Biochemist: Which surface of the bacterial toxin ParE1/3/4 does this nanobody cover?

The target sequence is: MSVRGKRVVLRREAVRSIDDAVDHYLQEAGAAVALKFVAALEEAWRHLRDFPSTGALRYGAELTIPGLRFWPLNKFPYLVFYIEREDEVDVLLVLHGSRDIPASLQADA

The starting binder is: QVQLQESGGGLVQAGGSLRLSCAASGRTSSIKAIGWFRQAPGKEREFVAAINLRTGSTNYADSVKGRFTISRDNAKNTVYLQMNSLKPEDTAVYYCAALPKPTRDTDFLYWGQGTQVTVSS

Structural biologist: It covers a mostly helical face, where hydrophobic target residues such as Leu26, Leu35 and Val38 lie alongside acidic Asp19, Asp23 and Glu42. Numbering is sequential along each chain and follows no antibody scheme. All structures and outcomes here are predictions, with no measurements behind them.

Biochemist: Taking the best binder so far as the baseline, how does predicted affinity change with Lys32Thr, Ile34Phe and Arg104Thr?

Structural biologist: Predicted affinity falls. In CDR1, Thr32 gives up lysine's salt bridges to target Asp19 and Asp23. In CDR3, Thr104 still rests against target Val15 but loses a hydrogen bond to the Leu10 backbone. Binder position 34 stays marginal. The lost polar contacts probably matter, and the starting design remains the baseline.

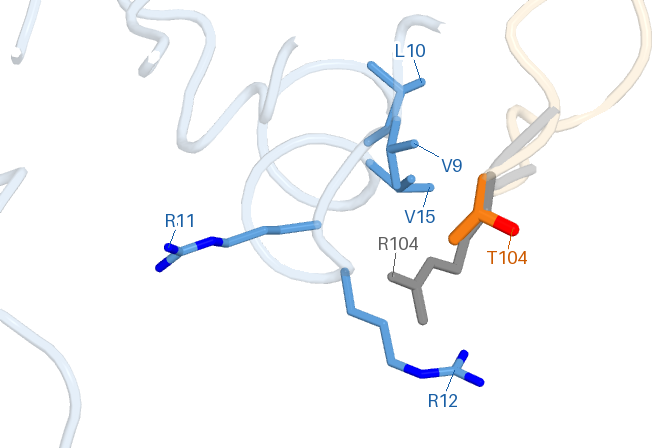
Arg104Thr near target Leu10 and Val15, with the old side chain gray, the new one orange and target residues blue. The close-ups each come from a single predicted structure, whose polar contacts are dashed; only those that persist from model to model count as bonds in the text.

Biochemist: Can I order Ile34Leu with Ala50Lys without worrying about losing binding?

Structural biologist: No, predicted binding drops sharply. Ala50 in CDR2 sits against target Ala31, where a long, charged lysine may fit poorly, while Ile34 only grazes target Leu35. The variant cannot be placed reliably, so that explanation is tentative.

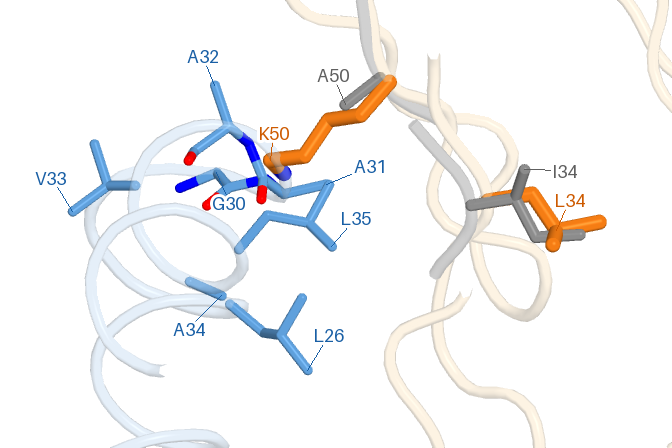
Ala50Lys and Ile34Leu laid onto the earlier pose, near target Ala31, Ala32 and Leu35.

Biochemist: Do Asn52Val and Thr103Val make the association less stable?

Structural biologist: Yes, the modelled association is less stable. Val52 makes fuller contact with target Leu26, and binder position 103 remains peripheral. However, other CDR3 residues lose their packing against target Leu10, Val15 and Ala39, which may outweigh the gain.

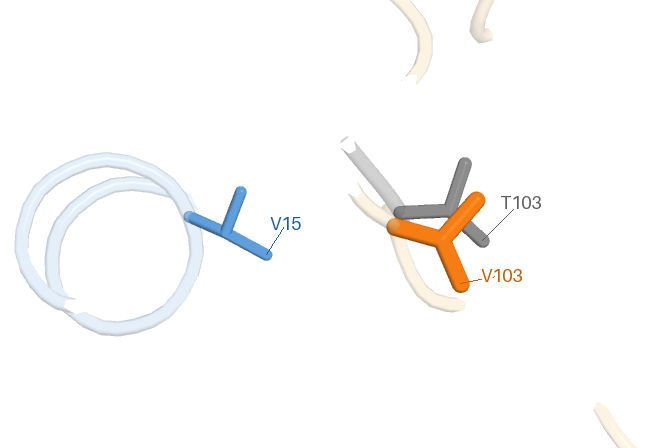
Thr103Val beside target Val15.

Biochemist: What happens to predicted affinity with Ile34Val and Asn52Asp?

Structural biologist: Predicted affinity rises, and both mutations enter the baseline. Like their predecessors, Val34 only brushes target Leu35, and Asp52 target Leu26 and Ala31. The contacts don't explain this improvement.

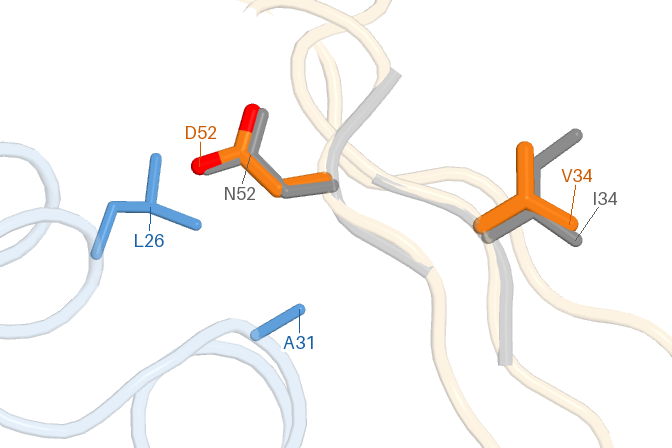
Asn52Asp and Ile34Val with target Leu26 and Ala31.

Biochemist: Can I introduce Arg54Tyr and Phe108Ser without losing binding?

Structural biologist: Yes, binding is expected to hold steady, though the baseline stays unchanged. Tyr54 loses arginine's salt bridge to target Asp23. Ser108 gives up the ring's packing against target Leu10, Ile18, Val38, Leu41 and Trp45. A new hydrogen bond from binder Trp111 to target Glu42 may partly compensate, but Phe108 seems less essential than its contacts suggest.

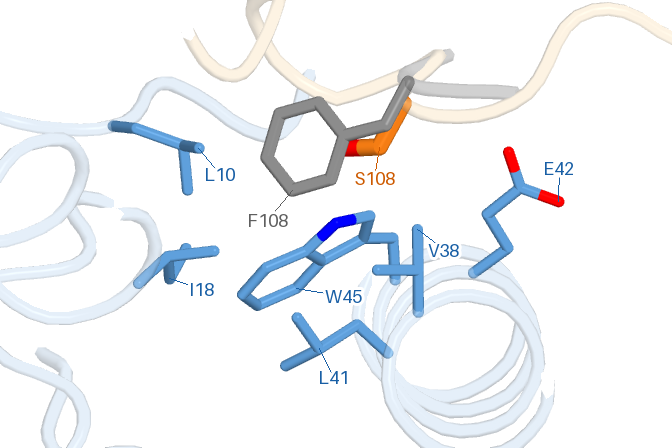
Phe108Ser among target Leu10, Ile18, Val38, Leu41, Glu42 and Trp45.

Biochemist: Do Gly35Leu and Pro102Ala destabilize the complex?

Structural biologist: Yes, its predicted stability falls. The new leucine reaches target Ala31 and Leu35, but binder Asn59 loses its hydrogen bonds to the backbone of target Ala31 and Ala32, perhaps through crowding. Ala102 gains a backbone hydrogen bond to target Asp19 while losing proline's contact with Ile18.

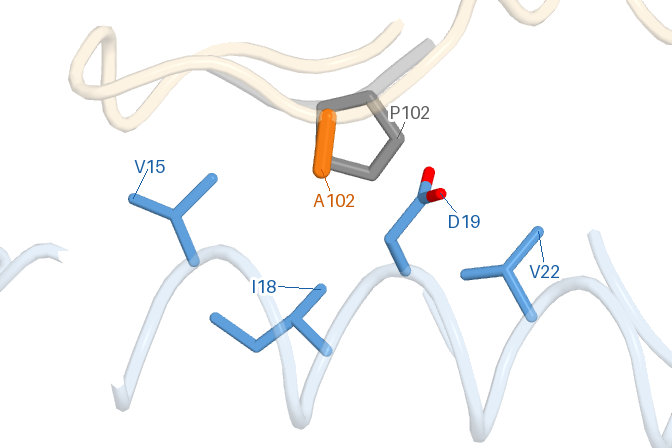
Pro102Ala near target Ile18 and Asp19.

Biochemist: Describe the change in predicted affinity from Lys32Tyr and Thr55Glu.

Structural biologist: Predicted affinity rises, and both are carried forward. Tyr32 trades salt bridges with target Asp19 and Asp23 for a hydrogen bond to Asp19, and lies against Val22 as well as Leu26. A ring with a polar tip plausibly suits this partly greasy, partly acidic patch. Binder position 55 has no lasting contact either way, though this trial cannot separate the two effects.

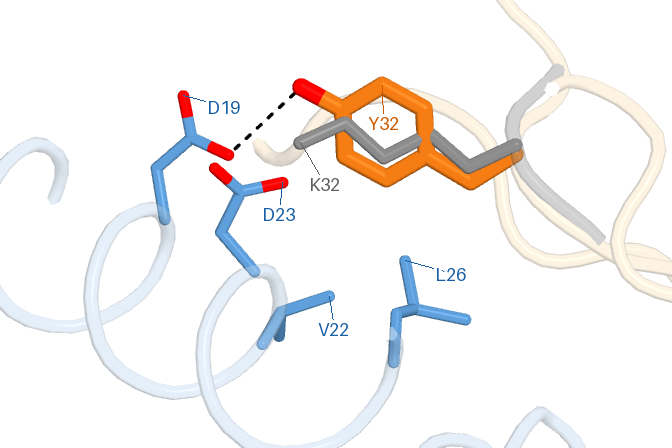
Lys32Tyr with target Asp19, Val22, Asp23 and Leu26.

Biochemist: Could I order Leu99Phe with Thr106Trp and expect to keep binding?

Structural biologist: No, a large loss is predicted. Phe99 keeps leucine's contacts and adds target Val22 and Leu26. Trp106, however, leaves threonine's site on target Val8, Leu10 and Trp45 for Ile18, Val38 and Leu41, losing a backbone hydrogen bond to Trp45. The larger rings may disturb how CDR3 sits.

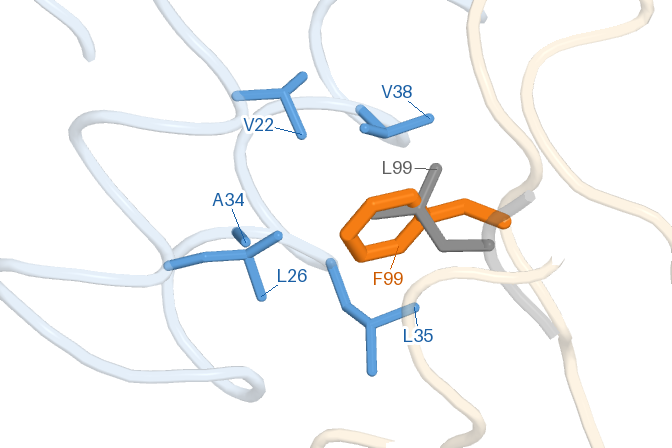
Leu99Phe among target Val22, Leu26, Ala34, Leu35 and Val38.

Biochemist: Is the association less stable with Thr106Val and Asp107Leu?

Structural biologist: Yes, it is computed to be less stable. Leu107 removes a negative charge near target Glu42 and meets Val22 and Val38, but Val106 retains only a glancing contact with target Leu10. The binder shifts, and its Tyr32 loses hold of target Asp19 and Val22. Those losses may exceed the benefit of relieving repulsion.

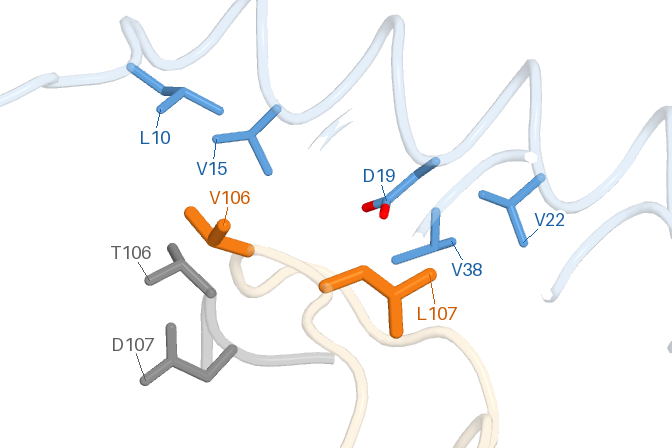
Thr106Val and Asp107Leu near target Leu10, Val22 and Val38, with the old binder laid onto the new pose.

Biochemist: How does predicted affinity respond to Gly35Arg and Thr103Asp?

Structural biologist: Predicted affinity falls steeply. Both original residues lie at the edge of contact with hydrophobic target residues, Gly35 by Leu35 and Thr103 by Leu10 and Val15. Added charge or arginine's bulk may be unwelcome there, but no trustworthy pose emerges to confirm it.

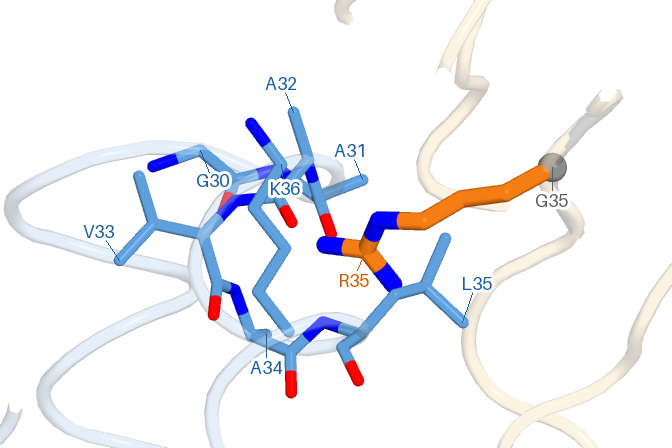
Gly35Arg laid onto the earlier pose, near target Ala31 and Leu35.

Biochemist: Can I make Ala50Ile and Leu109Ile without sacrificing binding?

Structural biologist: Yes, predicted binding is about level, and the baseline stands. Ile50 extends from target Ala31 to Ala32 and Leu35. Ile109 preserves contacts with target Val38, Ala39 and Glu42 and adds Leu35. Binder Asn59 loses its hydrogen bonds to the target backbone, possibly cancelling the extra packing.

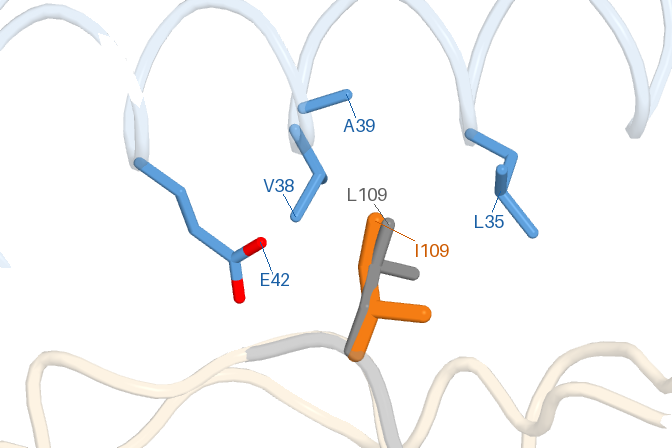
Leu109Ile with target Leu35, Val38, Ala39 and Glu42.

Biochemist: Do Arg104Ile and Phe108Leu weaken the association?

Structural biologist: Yes, the modelled association is far weaker. Ile104 loses both the hydrogen bond to the target's Leu10 backbone and the contact with Val15. Leu108 keeps much of the ring's packing but no longer reaches target Leu10 or Ile18. Since serine is tolerated at binder position 108 in another pairing, I suspect the loss of Arg104, without proof.

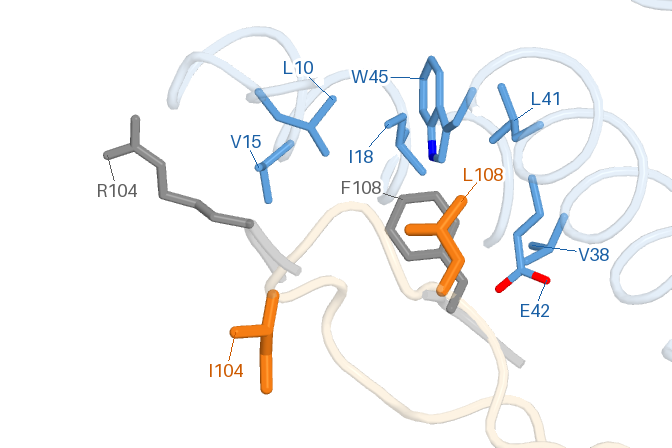
Phe108Leu and Arg104Ile near target Leu10, Val15, Ile18 and Trp45.

Biochemist: What do Glu55Thr and Thr106Gly do to predicted affinity?

Structural biologist: Predicted affinity falls a long way. Binder position 55 stays out of steady contact, while Gly106 loses all of threonine's contacts with target Val8, Leu10 and Trp45. Binder Phe108 also loses its backbone hydrogen bond to target Glu42, so glycine may be loosening the loop.

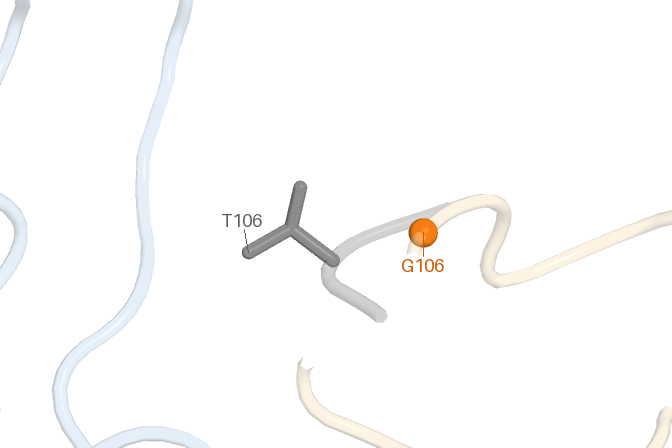
Thr106Gly, with the old binder laid onto the new pose and no target residue near enough to draw.

Biochemist: Can I order Arg54Lys, Asp107Trp and Phe108Arg together without losing binding?

Structural biologist: Yes, binding is predicted to improve, and all three join the baseline. The binder shifts, and its position 107, formerly an acid near target Glu42, now lays an indole against target Asp19, Val22 and Leu26, hydrogen bonding to Asp19. Lys54 loses the salt bridge to target Asp23, and Arg108 only skims the surface.

Binder Tyr32 gives up target Asp19 and Val22, while binder Ala33 gains target Ala31 and Leu35. Tryptophan looks the likeliest contributor, although it isn't tested alone.

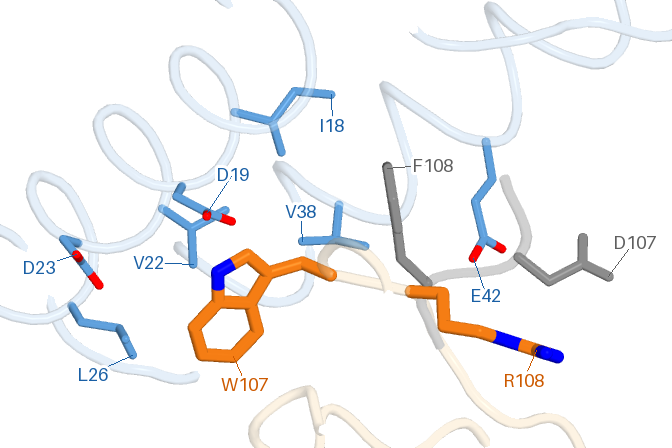
Phe108Arg and Asp107Trp with target Asp19, Val22, Leu26, Val38 and Glu42.

Biochemist: Do Ile51Val and Asn59Asp make the complex less stable?

Structural biologist: No, predicted stability is about the same, and neither is kept. Val51 loses a faint contact with target Ala32. In the shifted pose, binder Asn59 hydrogen bonds to target Lys36, and aspartate turns that into a salt bridge. The cost of stripping water from the charges may offset their attraction.

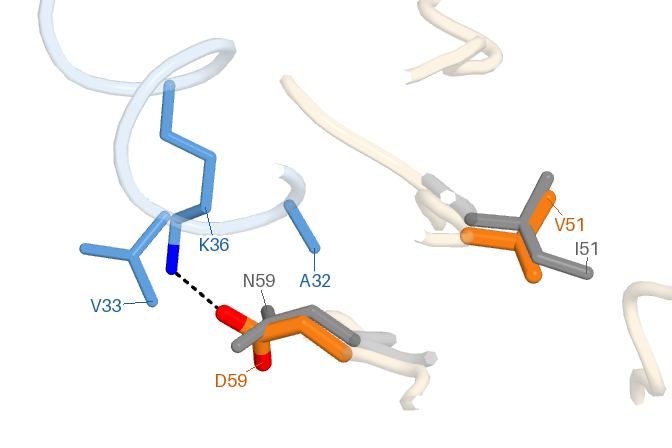
Asn59Asp and Ile51Val near target Ala32, Val33 and Lys36.

Biochemist: Describe the effect of Ile51Met and Trp107Lys on predicted affinity.

Structural biologist: Predicted affinity falls. Met51 remains marginal. Lys107 forms a salt bridge with target Asp19 and touches Ile18 and Val22, but loses Leu26. This suggests that the patch rewards a broad aromatic surface more than a complementary charge.

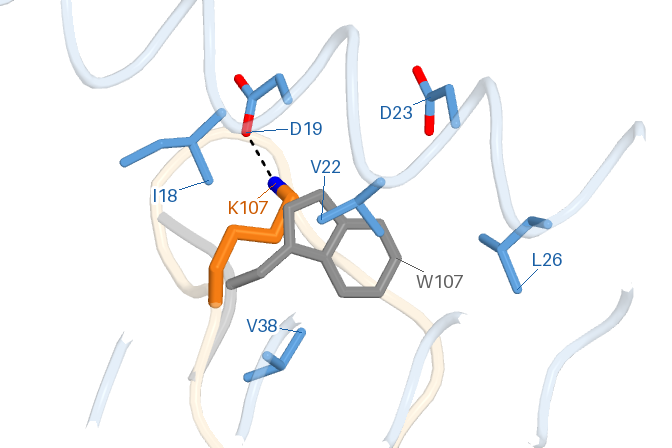
Trp107Lys near target Ile18, Asp19, Val22 and Leu26.

Biochemist: Could I introduce Gly35Val and Leu109Val and keep binding?

Structural biologist: No, predicted binding drops heavily. Valine adds branching where glycine lies near target Leu35, and it shortens the binder side chain that covers target Val38, Ala39 and Glu42. Either could hurt, but the variant's placement is too uncertain to tell.

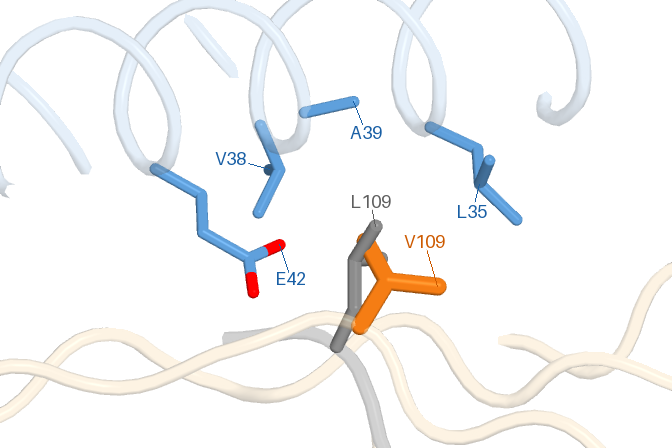
Leu109Val with target Leu35, Val38, Ala39 and Glu42.

Biochemist: Does the association become less stable with Asn59Asp and Thr106Ser?

Structural biologist: Yes, its computed stability decreases. Asp59 again pairs with target Lys36, while Ser106 loses threonine's contact, which in this pose is target Val15. Because Asn59Asp also appears in a neutral trial, the missing methyl group is the likelier cause.

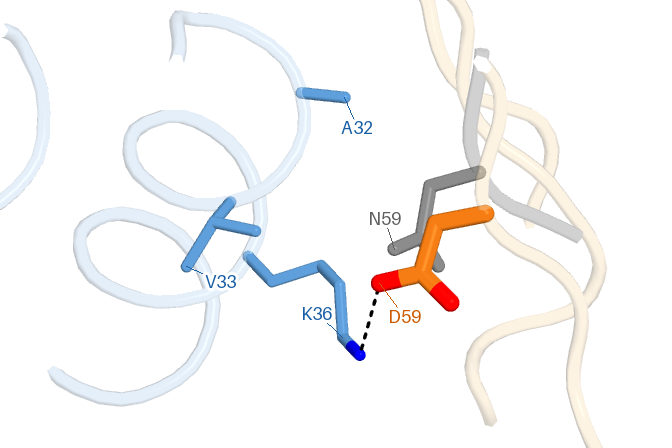
Asn59Asp beside target Ala32, Val33 and Lys36.

Biochemist: Which design comes out best overall?

Structural biologist: It carries Lys32Tyr, Ile34Val, Asn52Asp, Arg54Lys, Thr55Glu, Asp107Trp and Phe108Arg. Its interface is confidently modelled, and it is predicted to bind far better than the starting design.

Its sequence is: QVQLQESGGGLVQAGGSLRLSCAASGRTSSIYAVGWFRQAPGKEREFVAAIDLKEGSTNYADSVKGRFTISRDNAKNTVYLQMNSLKPEDTAVYYCAALPKPTRDTWRLYWGQGTQVTVSS

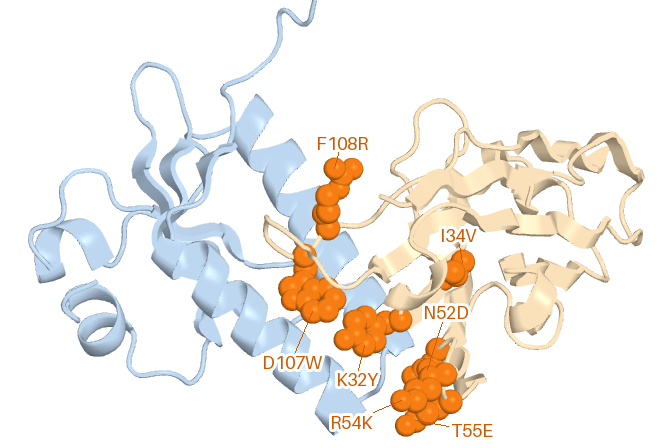
The whole final complex, with the target pale blue, the binder pale orange and side chains that differ from the start as orange spheres.

Biochemist: So what does this target want from a binder?

Structural biologist: The predictions favor aromatics over the target's Asp19, Val22 and Leu26 patch. Binder Trp107 supplies both a broad surface and a hydrogen bond donor, with Tyr32 helping to cover target Leu26. They also favor hydrophobic cover for the target helix from Ala31 to Ala39, supplied by binder Ala33, Phe37, Phe47, Ala50, Leu99 and Leu109, with isoleucine tolerated at 50 and 109 together. Binder Asp52, Asn59 and Trp111 add hydrogen bonds to the target's Ala31 backbone, Lys36 and Glu42, respectively.

On the binder, the predictions favor keeping Gly35 and Thr106, since every variant replacing either fares worse, and avoiding lysine at 50 or 107. These mutations all come with others, so the individual preferences are inferences. Extra packing or a new salt bridge is no assurance of better predicted binding, especially when existing contacts are lost in exchange.